# Designing a minibinder against NADH dehydrogenase subunit C

The target is NADH dehydrogenase subunit C from the TACK group, or possibly one domain of it.

Target sequence: MRIEDLKIKIEDELKGIAEISVREPNVIDVKVSRDKIVEVAEKLKRMGFDHVKSVTAVDYPGERFEVVYVASSYEASLSYFLVSLRTSLPYDDPRMSSLLSVWPSVLYQEHEEHDLMGIEFEGNPRMGERLLLPESYEGIPPLRKEFKVRVEGIDA

Starting binder sequence: DKEKMKELFVKILALFMQGYKNPKGYAKPIEKLVDEAIKLLEKDDDKESPLNQDLRIAIKFYNYYYLGEDYDEDDYPYLQFYGEMFQ

In silico complex, binder last:
Amino acid sequence: MRIEDLKIKIEDELKGIAEISVREPNVIDVKVSRDKIVEVAEKLKRMGFDHVKSVTAVDYPGERFEVVYVASSYEASLSYFLVSLRTSLPYDDPRMSSLLSVWPSVLYQEHEEHDLMGIEFEGNPRMGERLLLPESYEGIPPLRKEFKVRVEGIDA
Amino acid sequence: DKEKMKELFVKILALFMQGYKNPKGYAKPIEKLVDEAIKLLEKDDDKESPLNQDLRIAIKFYNYYYLGEDYDEDDYPYLQFYGEMFQ
Repeated sequence: MRIEDLKIKIEDELKGIAEISVREPNVIDVKVSRDKIVEVAEKLKRMGFDHVKSVTAVDYPGERFEVVYVASSYEASLSYFLVSLRTSLPYDDPRMSSLLSVWPSVLYQEHEEHDLMGIEFEGNPRMGERLLLPESYEGIPPLRKEFKVRVEGIDA
Repeated sequence: DKEKMKELFVKILALFMQGYKNPKGYAKPIEKLVDEAIKLLEKDDDKESPLNQDLRIAIKFYNYYYLGEDYDEDDYPYLQFYGEMFQ
């Protein structure tokens, strides 16, 4: 199956509730509002995108966060492709529904983005504890762009 | 030592953010932290922990993006989307 054929199948399934684009050679970007992301994730899973390789977040200071789920497939006909499922969150309200109910593998990955970026994933039971941050850590979420570390030979 | 590994992880990620548009300038300052992380990973018995795995990915990203080294094709999706966090 070619990536253009997959794009058409995803567009048909999602019926205009998401923006779909191709990133050659093998990535489909799917952008959806946070209030519809669970529905879209369920549809992608039913199409064969049955696990998540990564959950990441991008900081756009003072504007928004973008949360990205990279879904893939153990099915041989789909294993070449990746779906990049994306949603934007308001900077002053960085929360969304956890996708744990769709992909159990996101349990720790959502927790990591909570630690590192300060995103709340409602329904993920790990939101109450630290995973990656030192016990004594007192700074802002360290992947936010305003977080700075001094290094010898480079001005901060 | 898990706390030291966490401290290195936070610093390495922050420097990836600061140096994303200047990898040549940041390659050397980050190298010391990466070398320390490699030594700690060699001693760490908890190979499957999220922290162990995340440090290993960060080291692979450093080699790929800051040193310009070749990467394993199986790692490319992680490295591609991993780098977006630092844009």

All structures and binding effects described here are computed predictions, and experiments might show something different.

## Helices 1 and 4

The first mutant combines E3->Y, F9->N and E84->Q, and is predicted to bind far worse than the starting design. Originally, binder E3 lies against target P134 and hydrogen bonds to the backbone of target E135, while F9 rests on target L116 and L132. Over in helix 4, E84 forms salt bridges with target R23 and R86. The mutant cannot be placed reliably on the target. Losing a hydrophobic ring and a paired charge could both hurt, but the effects cannot be separated.

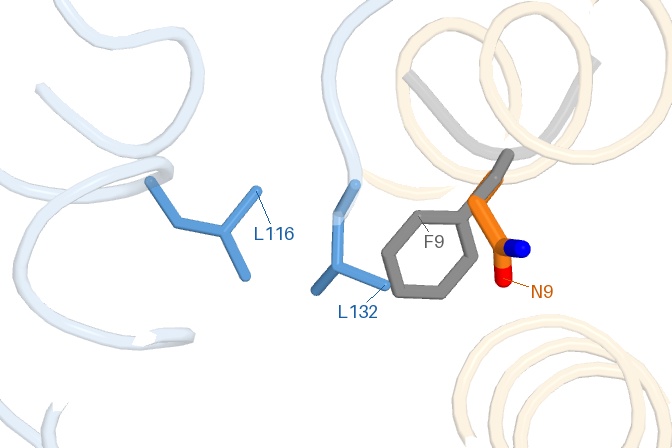
F9->N near target L116 and L132, overlaid on the earlier pose, with the old side chain in gray, the new one in orange and target residues in blue. In every panel, a dashed line is a polar contact in that particular model; the text goes by what most predictions agree on, which may be fewer bonds.

With E7->L, F9->Y and F81->A, predicted binding is again far worse, and there is no dependable pose to inspect. Binder E7 normally touches target P134, and F81 covers V27, V70 and S84 on the target's strands. Alanine would leave that surface largely bare, while tyrosine at position 9 would bring a hydroxyl near the target's leucines. Either could contribute. The starting design remains the parent sequence, the best so far and the base for the next mutant.

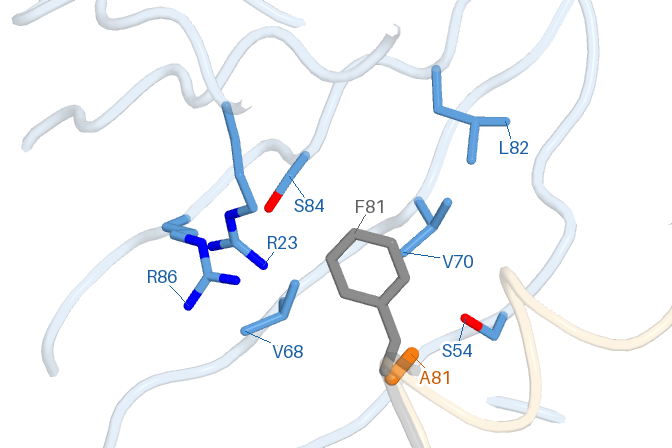
F81->A overlaid on the earlier pose, with target residues including V68, V70, L82 and S84.

## Helix 3 and target Y108

P50->Y, alone in binder helix 3, is predicted to bind better. The proline sits against target L131 in a loop, whereas the tyrosine reaches Y108 on a target helix. The larger ring probably helps by offering an aromatic partner to a residue that proline does not reach. Y50 enters the parent sequence.

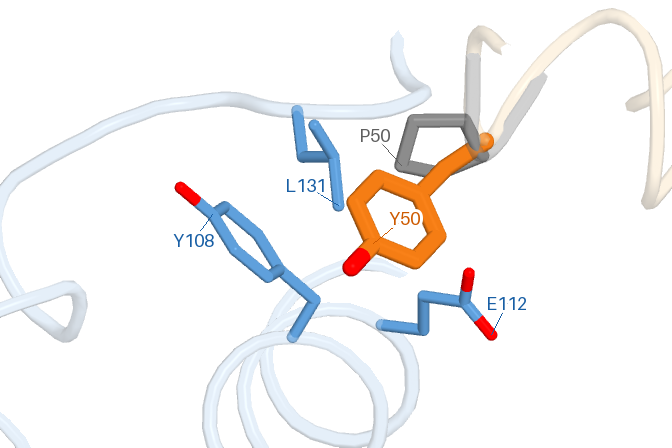
P50->Y with target Y108, E112 and L131.

## Helix 4 and the target's strands

The mutant carrying L67->I, P77->N and Y78->D is also predicted to bind better, and all three substitutions are kept. Binder position 67 has no persistent target contact with either side chain, and position 77 touches target L82 before and after. The clearest difference is at 78, where tyrosine packing against target K53 gives way to an aspartate salt bridge with the same lysine. That pairing is a plausible source of the gain, though no mutant isolates it.

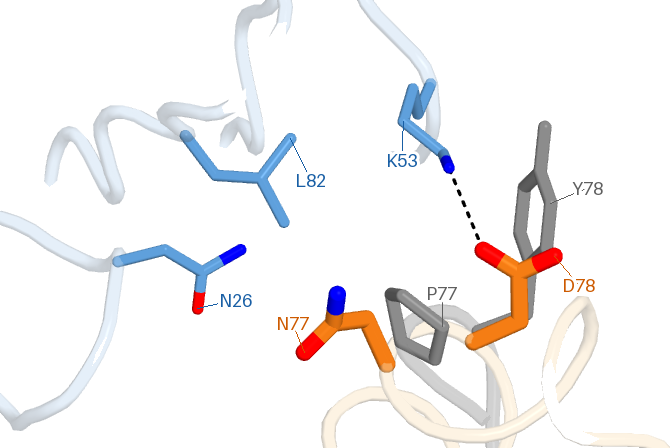
P77->N and Y78->D with target N26, K53 and L82.

Together, P29->L, F81->L and F86->V make predicted binding far worse. In the parent sequence, P29 of helix 2 meets target V151 and I154, F81 lies across the strands, and F86 only grazes target L143 and K145. The mutant's pose is too uncertain to show which contacts survive. All the new side chains are hydrophobic, which suggests that size and shape matter as well at one or more of these sites.

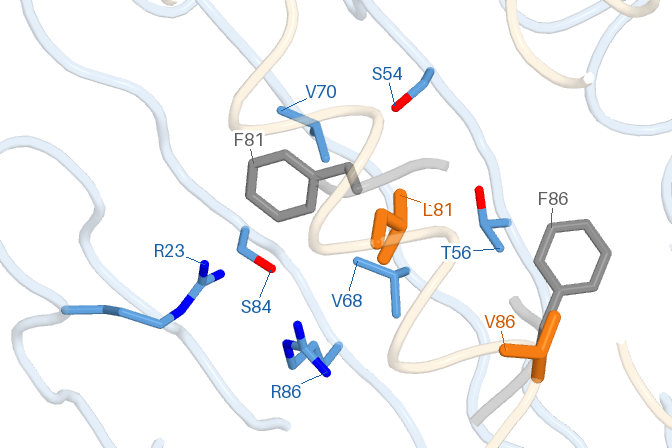
F81->L and F86->V with target residues including T56, V68, V70 and S84.

The single substitution M85->R is predicted to bind better and is carried forward. Binder M85 leans on target L143; the arginine instead lies against target T56 and forms a salt bridge with target E113. Arginine has a long aliphatic stem for packing and a charged tip, a combination that seems to suit this spot between a strand and an acidic helix.

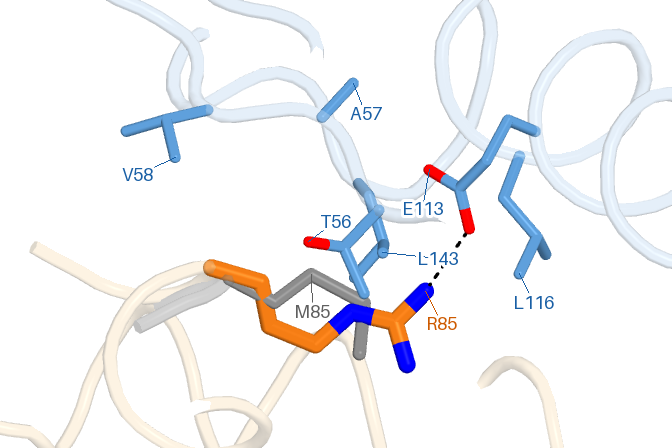
M85->R with target residues including T56, E113, L116 and L143.

## The target loop around L143

Making the same exchange in helix 1, M17->R, leaves predicted binding about the same. The methionine contacts target L143 and K145. The arginine lies along target R144 and K145 and hydrogen bonds to the backbone of P142, R144 and F147 in that loop, while binder F86 settles against target L143. The added contacts bring no clear benefit, perhaps because they only repay the cost of taking water away from a charged group. The parent sequence keeps M17.

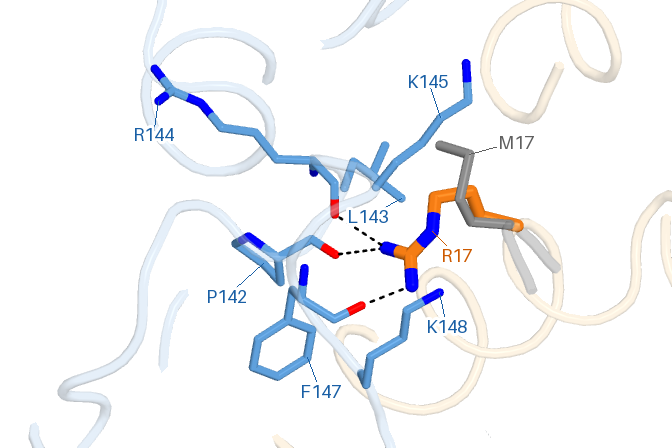
M17->R beside the target loop, including P142, R144, K145 and F147.

## The acidic helix and the strand surface

Lengthening a side chain in binder helix 3 with D54->E gives a mutant predicted to bind better. Both acids sit close to target E112, so the like-charge pairing persists and does not explain the result. The new contacts belong to binder Y50, a turn away, which now hydrogen bonds to target E112 and packs against both that residue and target L131. The benefit may therefore be indirect, through a better seated tyrosine. E54 is retained.

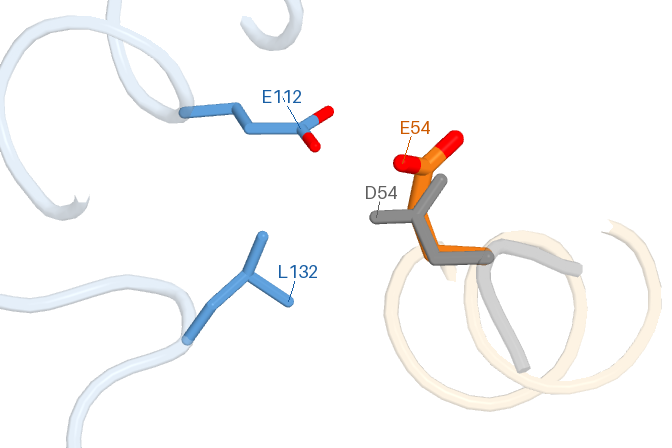
D54->E with target E112 and L132.

F81->E is predicted to bind worse. The glutamate still touches target V70 but loses the ring's contacts with target V27 and S84. Because this substitution stands alone, it is direct evidence about position 81: a broad nonpolar face appears to suit this patch better than a carboxylate, even with target arginines nearby.

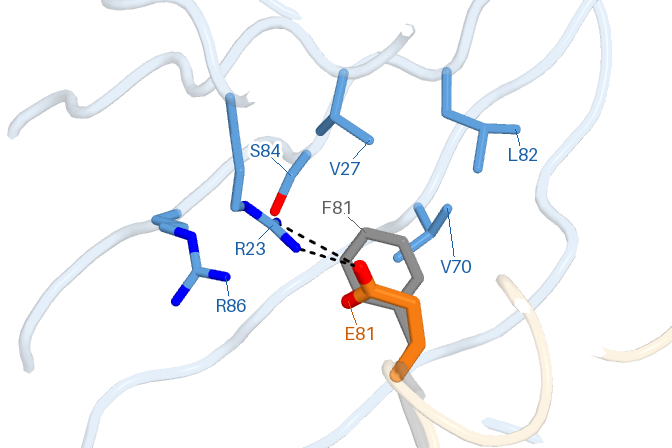
F81->E with target R23, V27, V70, L82, S84 and R86.

## Helices 1 and 2 along the target's C-terminal loop

Next come K11->L, M17->R and G25->A, a combination predicted to bind better. Binder K11 has no lasting target contact, but leucine there reaches target V149. R17 makes the backbone hydrogen bonds seen earlier and packs against target L143, R144 and K145. Position 25 only brushes target I154 either way, although alanine may steady helix 2. Since M17->R alone made little difference in an earlier parent sequence, the gain may come from the other substitutions or from their interplay. All three are carried forward.

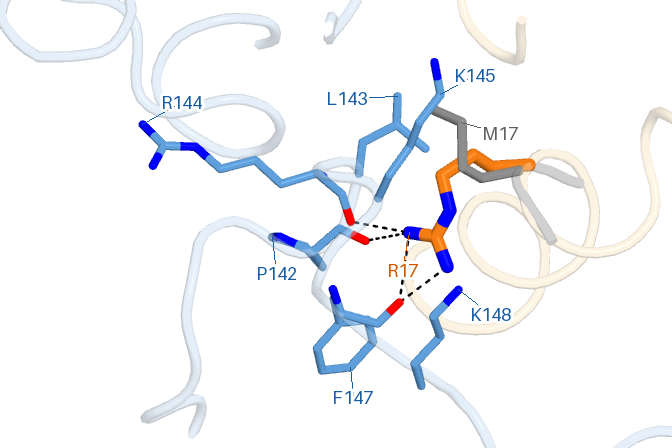
M17->R with target P142, L143, R144, K145, F147 and K148.

## Around target L131 to P134

A mutant with Y50->N, N77->F and F81->S is predicted to bind far worse. By now binder Y50 spans target Y108, Q109, E112, L131 and L132; asparagine keeps only Y108 and L131 and loses the hydrogen bond to E112. Serine at 81 trades the ring's packing for a hydrogen bond to target S54. Binder F77 touches target K53 as well as L82, and binder R85 shifts its packing from target T56 to L143. Removing two well seated rings is the likeliest cause, and a new ring at 77 does not rescue the mutant.

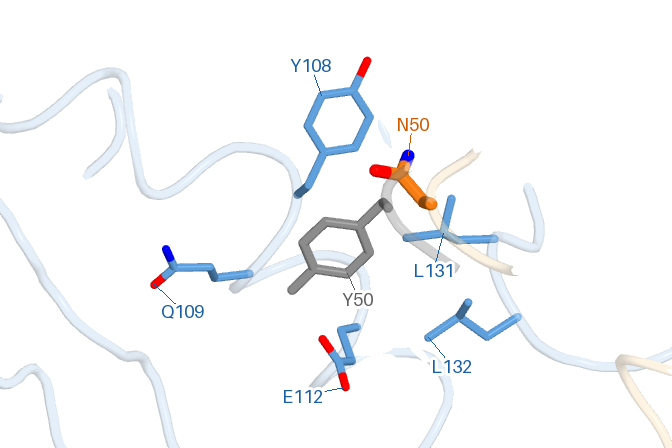
Y50->N with target Y108, Q109, E112, L131 and L132.

For K6->I, E54->R and E84->N, the prediction is worse binding. Binder R54 turns the like-charge pairing with target E112 into a salt bridge. However, N84 gives up the salt bridges to target R23 and R86 and merely skims target V58, and binder F81 loses touch with target S84. Isoleucine at 6 holds on to target L132 and L133 but not P134. These losses may outweigh the new charge pair, whose value on its own remains unknown.

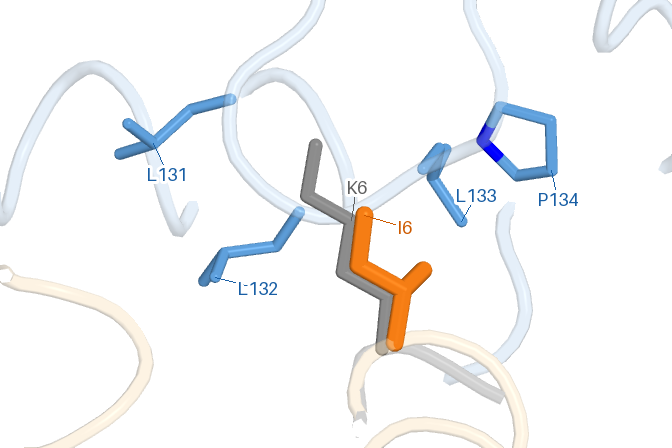
K6->I beside target L131, L132, L133 and P134.

Combining K6->M, Q18->V and A25->W also gives worse predicted binding. Methionine preserves the lysine's contacts with target L132, L133 and P134. Valine at 18 touches target A156 but cannot make glutamine's hydrogen bond to the backbone of target V149, and tryptophan at 25 finds no stable partner. Binder A14, L15 and P29 gain packing, while E3 loses its hydrogen bond to target E135 and E7 leaves target P134. Helix 1 may be less well secured at its ends, though no single substitution can be blamed.

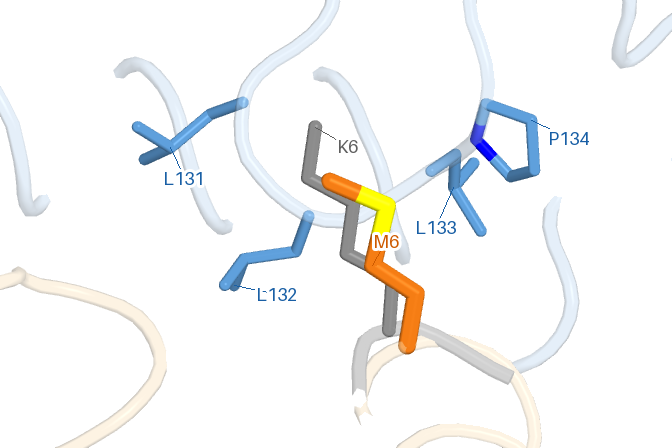
K6->M beside target L131, L132, L133 and P134.

## Target L116, L132 and the L143 loop

On its own, F86->I is predicted to bind worse. Binder F86 rests on target L143, which the shorter, branched isoleucine scarcely reaches. Binder R85 picks up contact with that leucine and E54 with target E112, apparently without making up for the missing ring.

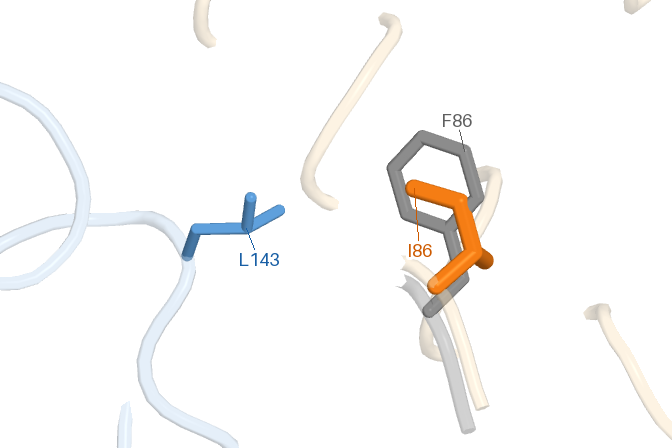
F86->I with target L143.

Predicted binding is likewise worse with F9->D. The phenylalanine bridges target L116 and L132, whereas aspartate makes only glancing contact with L132. A short, charged side chain probably both covers these leucines poorly and pays a penalty for sitting beside them. This fits the earlier mutants with asparagine or tyrosine here, though those carried other substitutions.

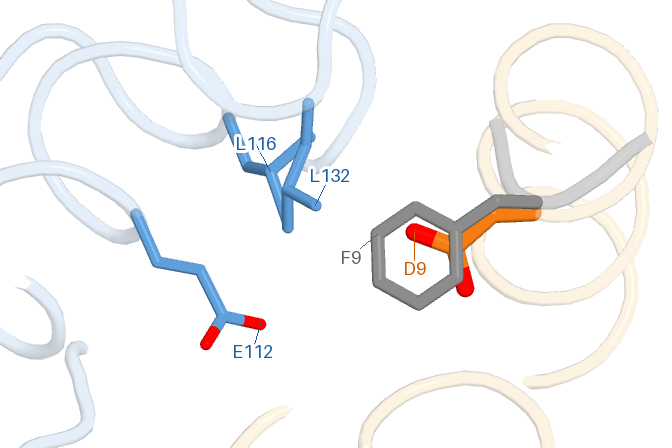
F9->D with target E112, L116 and L132.

The F86->K mutant is predicted to bind far worse. Lysine loses target L143 and makes no consistent contact elsewhere, and binder F9 also comes away from target L116. The loss is larger than with isoleucine, which suggests that a charge here disturbs the neighboring hydrophobic packing as well as its own.

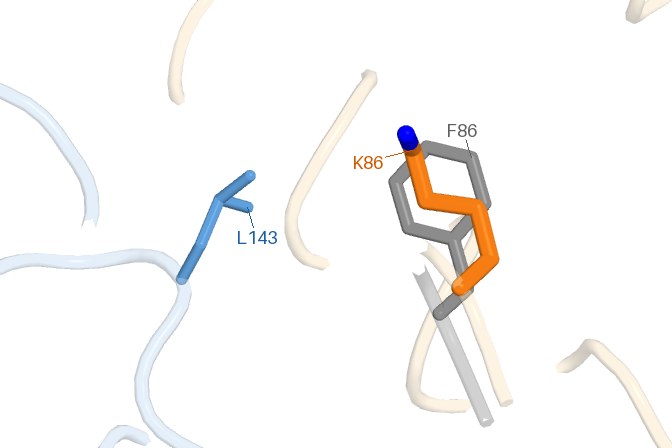
F86->K with target L143.

Reversing a charge with R17->E makes predicted binding far worse, and leaves no trustworthy pose. Binder R17 hydrogen bonds to the backbone of target P142, R144 and F147, presumably at the carbonyl oxygens. Glutamate cannot donate such bonds and would face those oxygens with a negative charge. Since methionine does about as well as arginine, the damage probably reflects this mismatch more than the lost bonds alone.

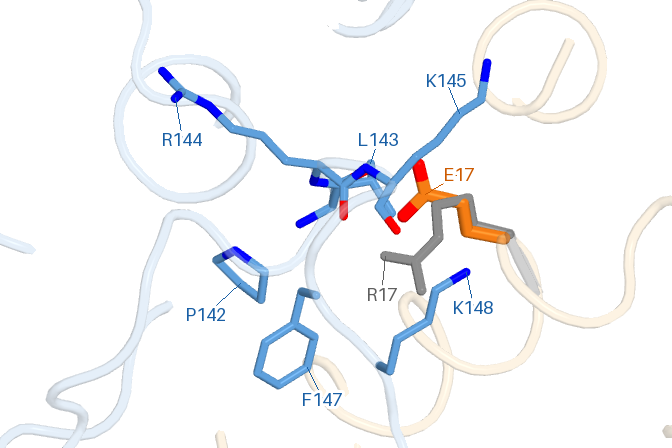
R17->E overlaid on the earlier pose, with target residues including P142, R144 and F147.

## The whole interface

The best design is the parent sequence established by K11->L, M17->R and G25->A, which also carries P50->Y, D54->E, L67->I, P77->N, Y78->D and M85->R. It is predicted to bind far better than the starting design, and its interface is modelled with confidence.

Final binder sequence: DKEKMKELFVLILALFRQGYKNPKAYAKPIEKLVDEAIKLLEKDDDKESYLNQELRIAIKFYNYYYIGEDYDEDDYNDLQFYGERFQ

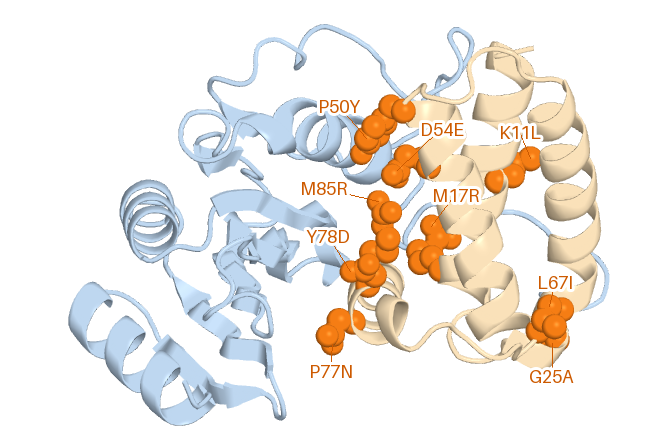
The final complex, with the target in pale blue, the binder in pale orange and side chains that differ from the start as orange spheres.

The predictions favor a binder built around aromatic side chains: F9 on target L116 and L132, Y50 between target Y108 and L131, F81 on target V27 and V70, and F86 on target L143. At binder position 54 they prefer glutamate to aspartate, possibly through its effect on Y50.

Around these rings, they favor complementary polar groups. The clearest case is binder R85, which pairs with target E112 and E113 in the final model. Position 17 accepts arginine or methionine. Binder D78 against target K53, E84 against target R23 and R86, and the hydrogen bond from Q18 to target V149 also look useful, as does hydrophobic L11 beside that valine, but the evidence for each comes from combined substitutions.

The predictions argue against shrinking the aromatic anchors, placing an acid at binder position 9, 17 or 81, or putting lysine at 86. In the mutants tried, a new hydrogen bond or extra packing elsewhere does not compensate for losing one of those rings.